# A helical minibinder on a secreted Pseudomonadota protein

The surface covered by this binder is a patch of strands and loops that mixes acidic, polar and hydrophobic residues. It belongs to a secreted protein from Pseudomonadota, or possibly to one domain of it. The binder has 64 residues and three helices. All structures and effects described here are computed predictions, untested by experiment.

Target sequence: MTMMVKDPGTRIDFEIDWAAAYPDGQAIVASAWAVVPDEEGGLSIAGSAHDLTQATVTLATGVAGHVYRVTNRVTMSDGQIDERSVAVRVEER

Starting binder: NRKLSKEELLERLKNVREGKKIYSKKEREETRETNKEFLKKYKELKKKNGGKMSIEDVVEYVFS

Folding the sequences together gives this model.
Amino acid sequence: MTMMVKDPGTRIDFEIDWAAAYPDGQAIVASAWAVVPDEEGGLSIAGSAHDLTQATVTLATGVAGHVYRVTNRVTMSDGQIDERSVAVRVEER
Amino acid sequence: NRKLSKEELLERLKNVREGKKIYSKKEREETRETNKEFLKKYKELKKKNGGKMSIEDVVEYVFS
């Protein structure tokens, strides 16, 4: 799992490319994101989007010194549901 | 591999969006080449139109 580092005051965009996991060419029909832990001032989802193969999230805020798990849950064109997570550490730089 | 009609594809997508049906591994494999063709067409349309297209929009384009 990849770990990213983010300042509390910045926004970052992060993208997951699902195409390689689906060699039969299934496309993303729905995409949702979640951040854990859910806390006051914590890492938050400022926006999200997807196309047929990629899901994107915009992350904002976060408490310095804390690590968050950001999970993308996708529904594919054949009905499969899949999830992938990354770790985000918030640090003042 | 059997080609699905436009109506069959749209019905399958509606079922997936509504959570009504998960298609079998065999059905998924049967659509592999069609799926890859759709992804290719989507990449062409994204380059032309800026990339805001649902899979249903791509289906409409392919069957136009």

Each variant makes one substitution in the working design, the best binder so far, and is compared with it.

## The loops bearing target Asp24 and Asp78

What happens when binder Tyr23, in the loop before the second helix, changes to Leu? The substitution is predicted to be harmful. Tyrosine rests against target Asp78, and their backbones share a hydrogen bond. Leucine has the same backbone groups, yet the variant cannot be placed reliably, so the ring may help position this loop.

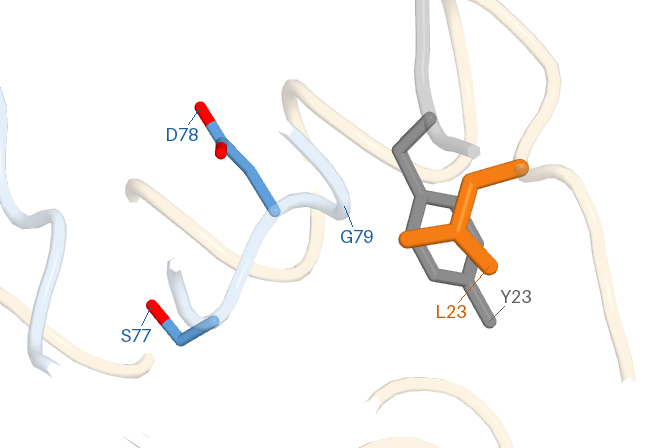
Binder Tyr23 to Leu beside target Ser77, Asp78 and Gly79, with the old side chain in gray, the new one in orange and target residues in blue. Only one of the repeated predictions is pictured each time, with dashes for its possible hydrogen bonds; the discussion ignores those that don't recur across predictions.

How does Asn35 to Tyr fare in the binder's second helix? It gives a poorer predicted binder. Asparagine hydrogen-bonds to the backbone of target Asp24 and lies against Gly25. With tyrosine the arrangement of the complex is uncertain, perhaps because the ring is too bulky so near the target's backbone.

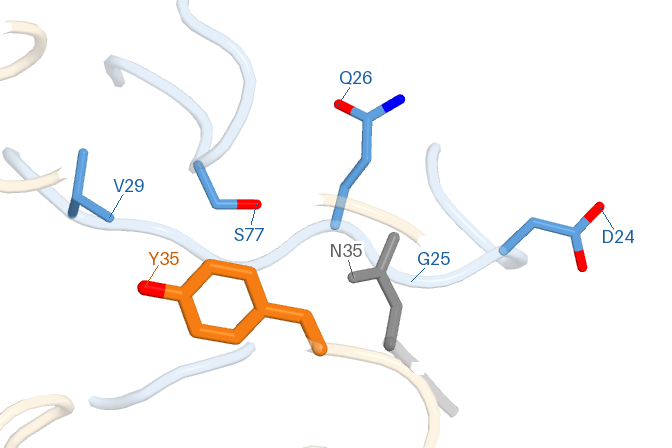
Binder Asn35 to Tyr, with target Asp24, Gly25, Gln26, Val29 and Ser77.

What about binder Arg32 to Ser, a turn earlier in that helix? This is predicted to impair binding. Arginine leans on target Asp24 and forms a salt bridge with it. Serine has neither the reach nor the charge, which may be why no dependable binding mode emerges.

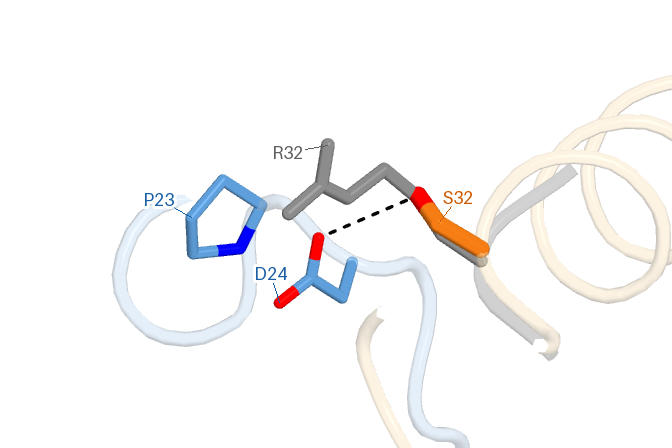
Binder Arg32 to Ser near target Pro23 and Asp24.

And if binder Asn35 changes to Glu? The substitution is predicted to be damaging, and the binder's placement becomes unclear. Unlike asparagine, a charged glutamate cannot donate a hydrogen bond, and it would probably be repelled by target Asp24. Asn35 stays in the working design.

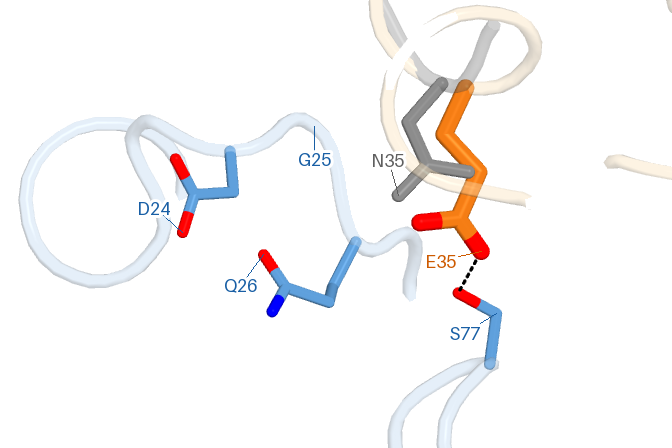
Binder Asn35 to Glu, with target Asp24, Gly25, Gln26 and Ser77.

## Around target Asp51 and Leu52

What does Tyr42 to Arg do, farther along the binder's second helix? It is predicted to be very harmful. Tyrosine hydrogen-bonds to target Asp51 and packs against both Asp51 and Leu52. Arginine might seem a natural partner for aspartate, but it yields no trustworthy complex. A flexible, charged chain is probably a poor stand-in for the ring.

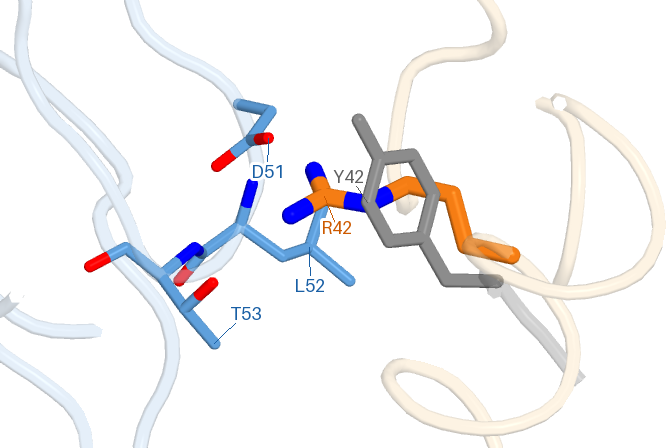
Binder Tyr42 to Arg, with the variant laid onto the earlier pose beside target Asp51, Leu52 and Thr53.

What follows from Lys52 to Tyr, in the loop before the binder's third helix? The substitution is predicted to improve binding. Lysine has no consistent partner, whereas tyrosine settles against target His50, Asp51 and Thr56, probably because a broad ring can cover this strand surface. Elsewhere, binder Arg32 gains contact with target Gly25 and Gln26, while binder Val16 and Ile22 leave target Gly79 and binder Tyr23 loses its backbone hydrogen bond. Tyr52 enters the working design.

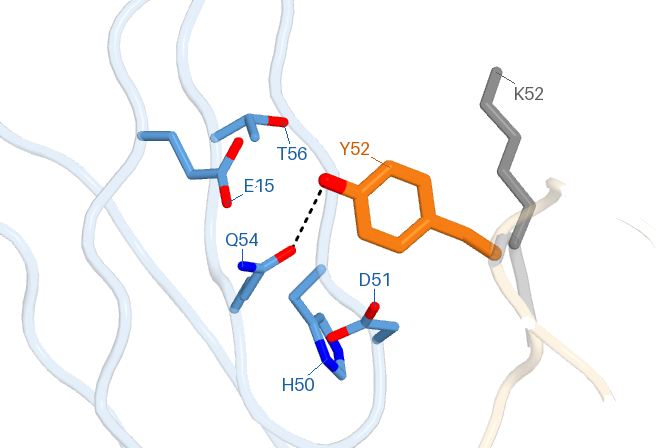
Binder Lys52 to Tyr, with the old binder laid onto the new pose beside target Glu15, His50, Asp51, Gln54 and Thr56.

How does the binder respond to Lys46 to Phe, late in its second helix? The variant is a much poorer predicted binder. Lysine forms a salt bridge with target Asp51 and a hydrogen bond with Gln54. Phenylalanine can supply neither, and no convincing pose is found, suggesting that this site needs a polar, preferably positive partner.

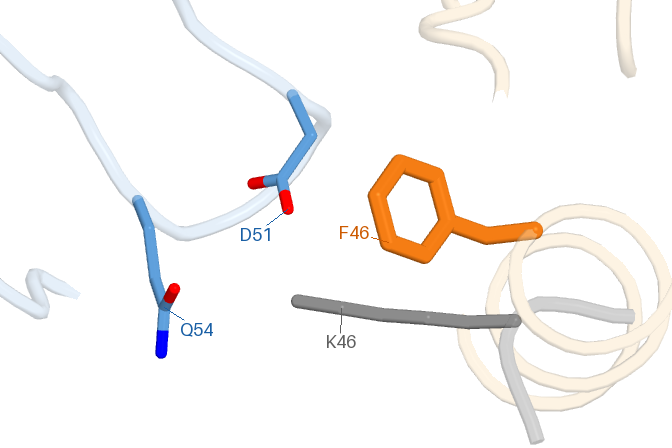
Binder Lys46 to Phe near target Asp51 and Gln54.

What is the effect of Met53 to Val, in the same binder loop as Tyr52? It is predicted to be harmful. Both side chains only graze target Asp51 and Leu52, so local contacts do not explain this. Farther off, binder Leu13 and Thr31 leave target Ser77 and the earlier contacts with Gly79 return, hinting at a shifted pose.

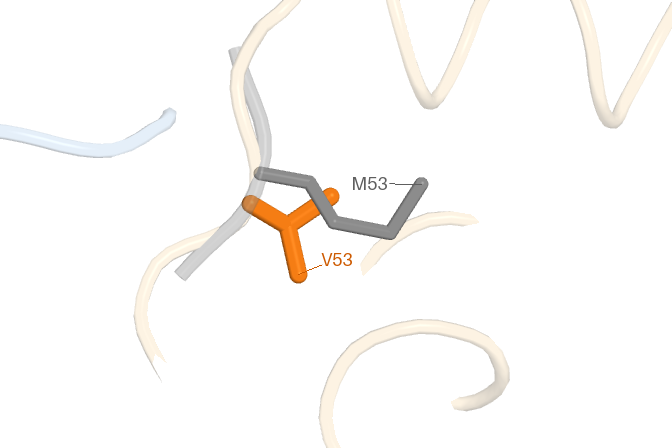
Binder Met53 to Val, with no target residue close enough to be drawn.

What comes of Phe38 to Leu in the binder's second helix? This is predicted to be advantageous. Either residue merely brushes target Leu52, but binder Leu13 now reaches target Val29, and binder Tyr52 reaches target Ala49. The benefit seems indirect, perhaps from the helices settling differently around a smaller side chain. Leu38 is carried forward.

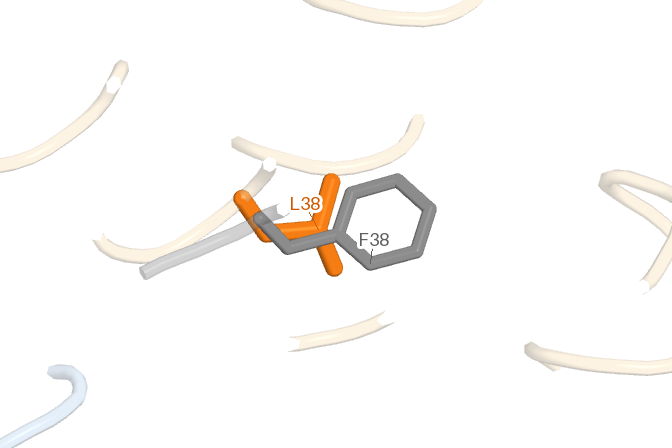
Binder Phe38 to Leu, with no target residue near enough to show.

What if binder Tyr52 now returns to Lys? The reversal is predicted to impair binding. Tyrosine here hydrogen-bonds to target Glu15 and covers Ala49, His50, Asp51 and Thr56, while lysine touches only His50. Binder Arg32 also loses its salt bridge, which in this design is to target Asp78. The result supports the value of the ring, and Tyr52 stays.

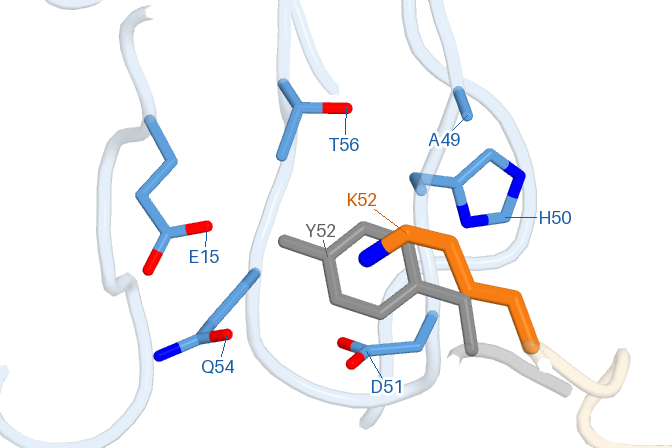
Binder Tyr52 to Lys, with target Glu15, Ala49, His50, Asp51, Gln54 and Thr56.

## Target Gly25 to Val29 and the neighboring loops

How does binder Asn35 to Val turn out? The variant is a much better predicted binder. Asparagine, which at this stage hydrogen-bonds to target Ser77, gives way to a valine nestled against Gly25 and Gln26. Binder Ile55 also gains contact with target Val29. A compact nonpolar group appears to fit this loop in a way that bulky tyrosine and charged glutamate do not, although those are tested in the starting design. Val35 joins the working design.

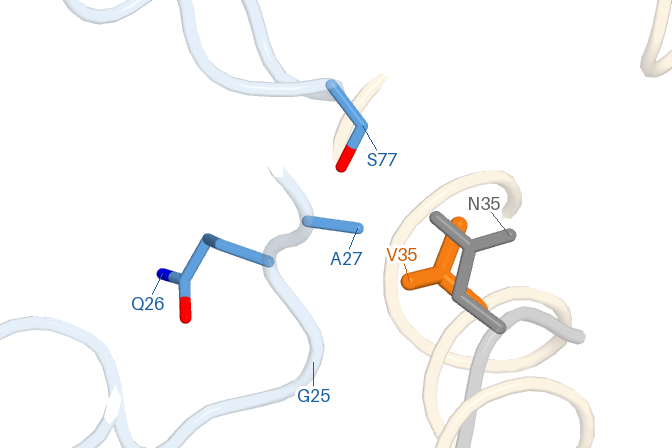
Binder Asn35 to Val, with target Gly25, Gln26, Ala27 and Ser77.

What happens with Ile55 to Gln in the binder's third helix? It is predicted to be severely damaging. Isoleucine spans target Val29 and Leu52, while glutamine keeps only Leu52. Binder Arg17 loses its hydrogen bond to the backbone of target Val29, and binder Tyr52 slips off target Ala49. A polar amide seems ill suited to the space between these hydrophobic residues.

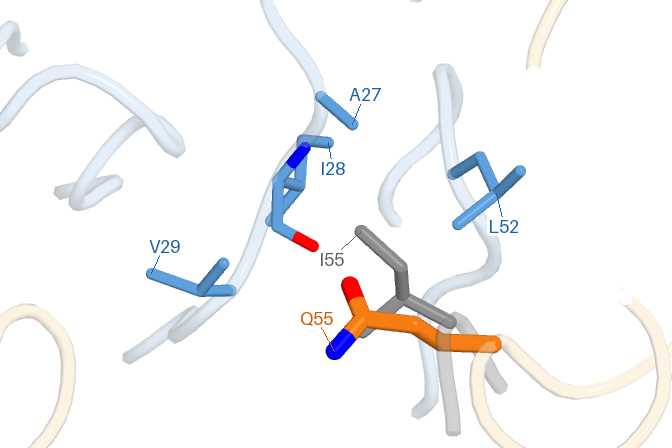
Binder Ile55 to Gln, with target Ala27, Ile28, Val29 and Leu52.

What about Thr31 to Arg in the binder's second helix? This is predicted to impair binding greatly. Threonine scarcely meets target Ser77, and arginine makes a hydrogen bond to that residue's backbone. However, binder Leu13 loses its packing on target Ser77, and binder Arg32 its packing on target Gly25 and Asp78. The long side chain may displace more than it adds.

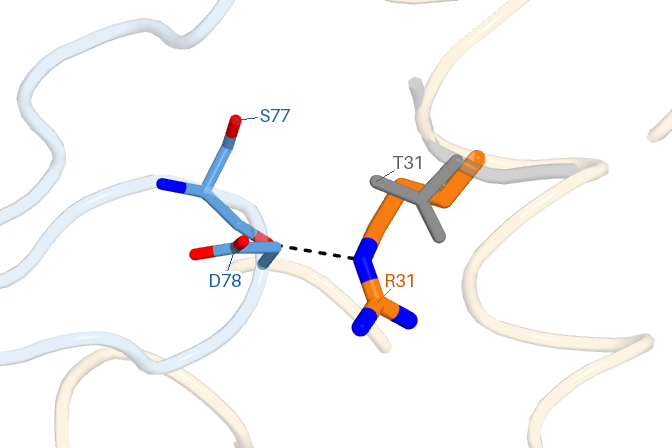
Binder Thr31 to Arg beside target Ser77 and Asp78.

## Target Leu52 and the Asp24 loop

Where does binder Tyr42 to Ile lead? It leads to a far poorer predicted binder. Isoleucine still touches target Leu52 but gives up both the packing and the hydrogen bond with Asp51. Hydrogen bonds from binder Lys46 to target Gln54 and from binder Tyr52 to target Glu15 also disappear. Together with the arginine variant, this suggests that the position needs a ring and a hydrogen-bond donor together.

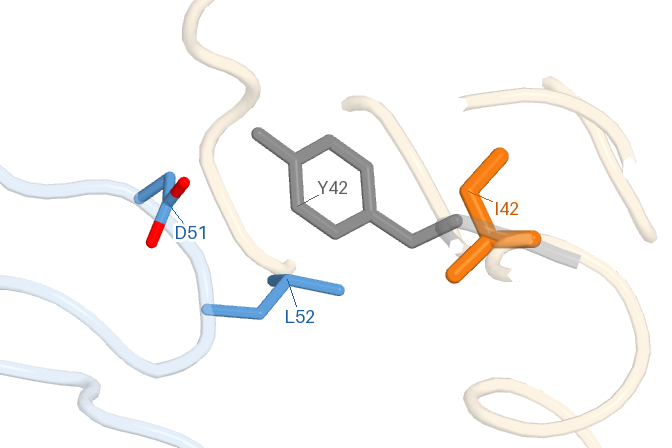
Binder Tyr42 to Ile beside target Asp51 and Leu52.

How does Met53 to Trp affect the binder? It is predicted to be harmless, with no clear gain. Like methionine, tryptophan only skims target Asp51 and Leu52. Given the valine result, this loop position may prefer a large side chain for the binder's own structure. The working design keeps Met53.

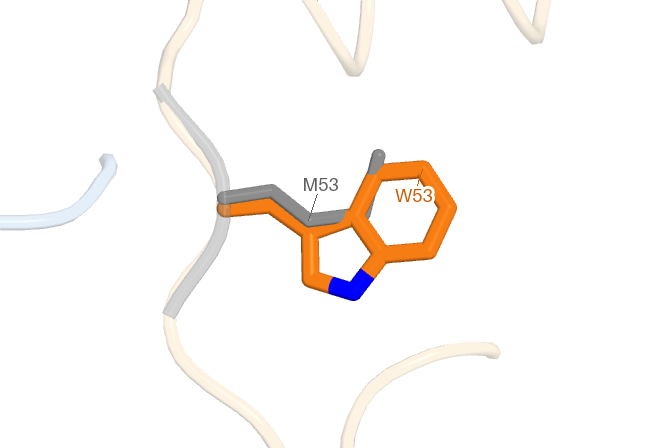
Binder Met53 to Trp, with no target residue within drawing range.

What does Lys36 to Arg do in the binder's second helix? The substitution is predicted to be tolerated, leaving the design about level. Lysine lies against target Asp24 and Gly25, whereas arginine forms a salt bridge with Asp24. The charge pairing may simply offset the lost packing, and Lys36 remains.

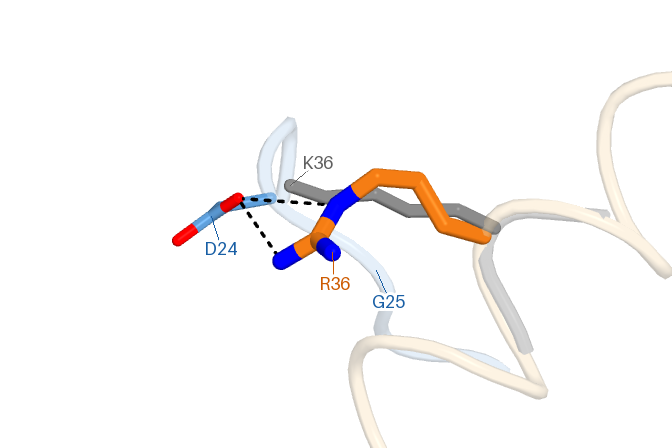
Binder Lys36 to Arg near target Asp24 and Gly25.

And binder Leu39 to Gln, a turn farther on? This is predicted to be highly damaging. Leucine packs between target Gly25 and Leu52. Glutamine trades that for hydrogen bonds to the backbone of target Gly25 and Gln26. Such bonds largely replace ones made with water, so they probably cannot repay the loss of hydrophobic contact.

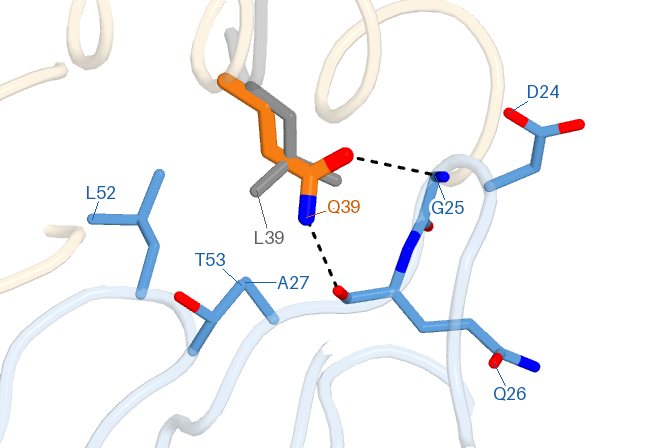
Binder Leu39 to Gln, with target Asp24, Gly25, Gln26, Ala27, Leu52 and Thr53.

What changes with binder Tyr52 to Phe? The substitution is predicted to be harmless, though no better. Without the hydroxyl, the hydrogen bonds to target Glu15 and Thr56 vanish, yet the ring still covers Ala49, His50 and Asp51 and also packs against Gln54 and Thr56. Since lysine does worse here, the ring seems to be what matters. Tyr52 is retained.

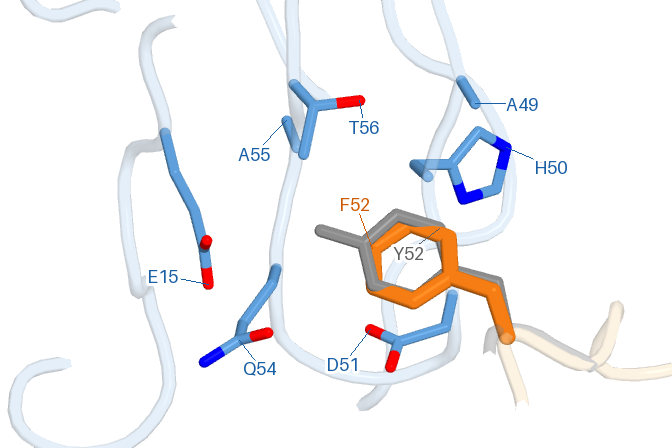
Binder Tyr52 to Phe, with target Glu15, Ala49, His50, Asp51, Gln54 and Thr56.

How does Ile55 to Met fare in the binder's third helix? It is predicted to be harmful. Like glutamine, methionine keeps target Leu52 but loses Val29, and the hydrogen bond from binder Arg17 goes too. Binder Lys36 also leaves target Asp24 and Gly25. The penalty is smaller than with glutamine, suggesting that both hydrophobicity and isoleucine's branched shape count.

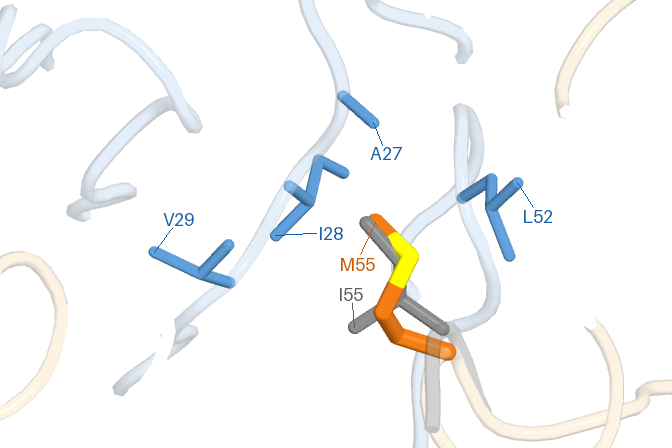
Binder Ile55 to Met, with target Ala27, Ile28, Val29 and Leu52.

## The whole interface

The best design overall carries Lys52 to Tyr, Phe38 to Leu and Asn35 to Val. It is a far better predicted binder than the starting design, and its interface is modelled with confidence.

Final binder: NRKLSKEELLERLKNVREGKKIYSKKEREETRETVKELLKKYKELKKKNGGYMSIEDVVEYVFS

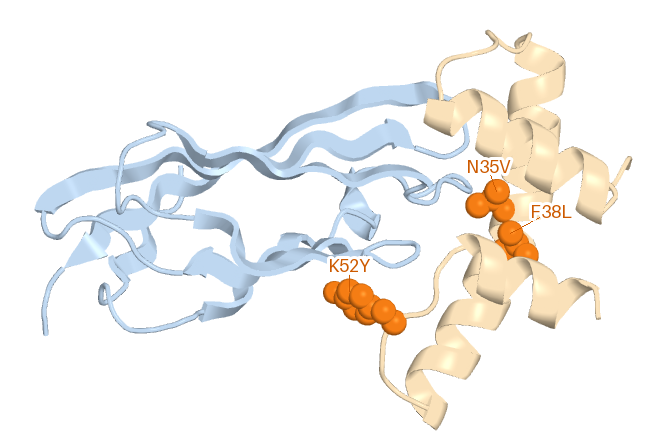
The final complex, with the target in pale blue, the binder in pale orange and the side chains that differ from the start as orange spheres.

The predictions favor closely fitting nonpolar side chains over target Gly25, Gln26, Val29 and Leu52. On the binder, that means a compact valine at 35, leucine at 39 and branched isoleucine at 55. Binder Leu13, Arg17 and Val58 also contact this region, though no variant tests them.

Around target Asp51, they favor tyrosine at binder position 42, lysine at 46 and an aromatic ring, tyrosine or phenylalanine, at 52. Positive residues suit the acidic loops, with arginine at binder position 32 and lysine or arginine at 36. On the binder's fringe, leucine is preferred to phenylalanine at 38, and methionine or tryptophan to valine at 53.

The changes to avoid in the binder, by these predictions, are glutamine at 39 or 55, tyrosine or glutamate at 35, arginine at 31, and removal of the ring at 42 or 52, the charge at 32 or 46, or the starting design's ring at 23. An added hydrogen bond or salt bridge brings no predicted gain in these variants when it comes at the cost of packing.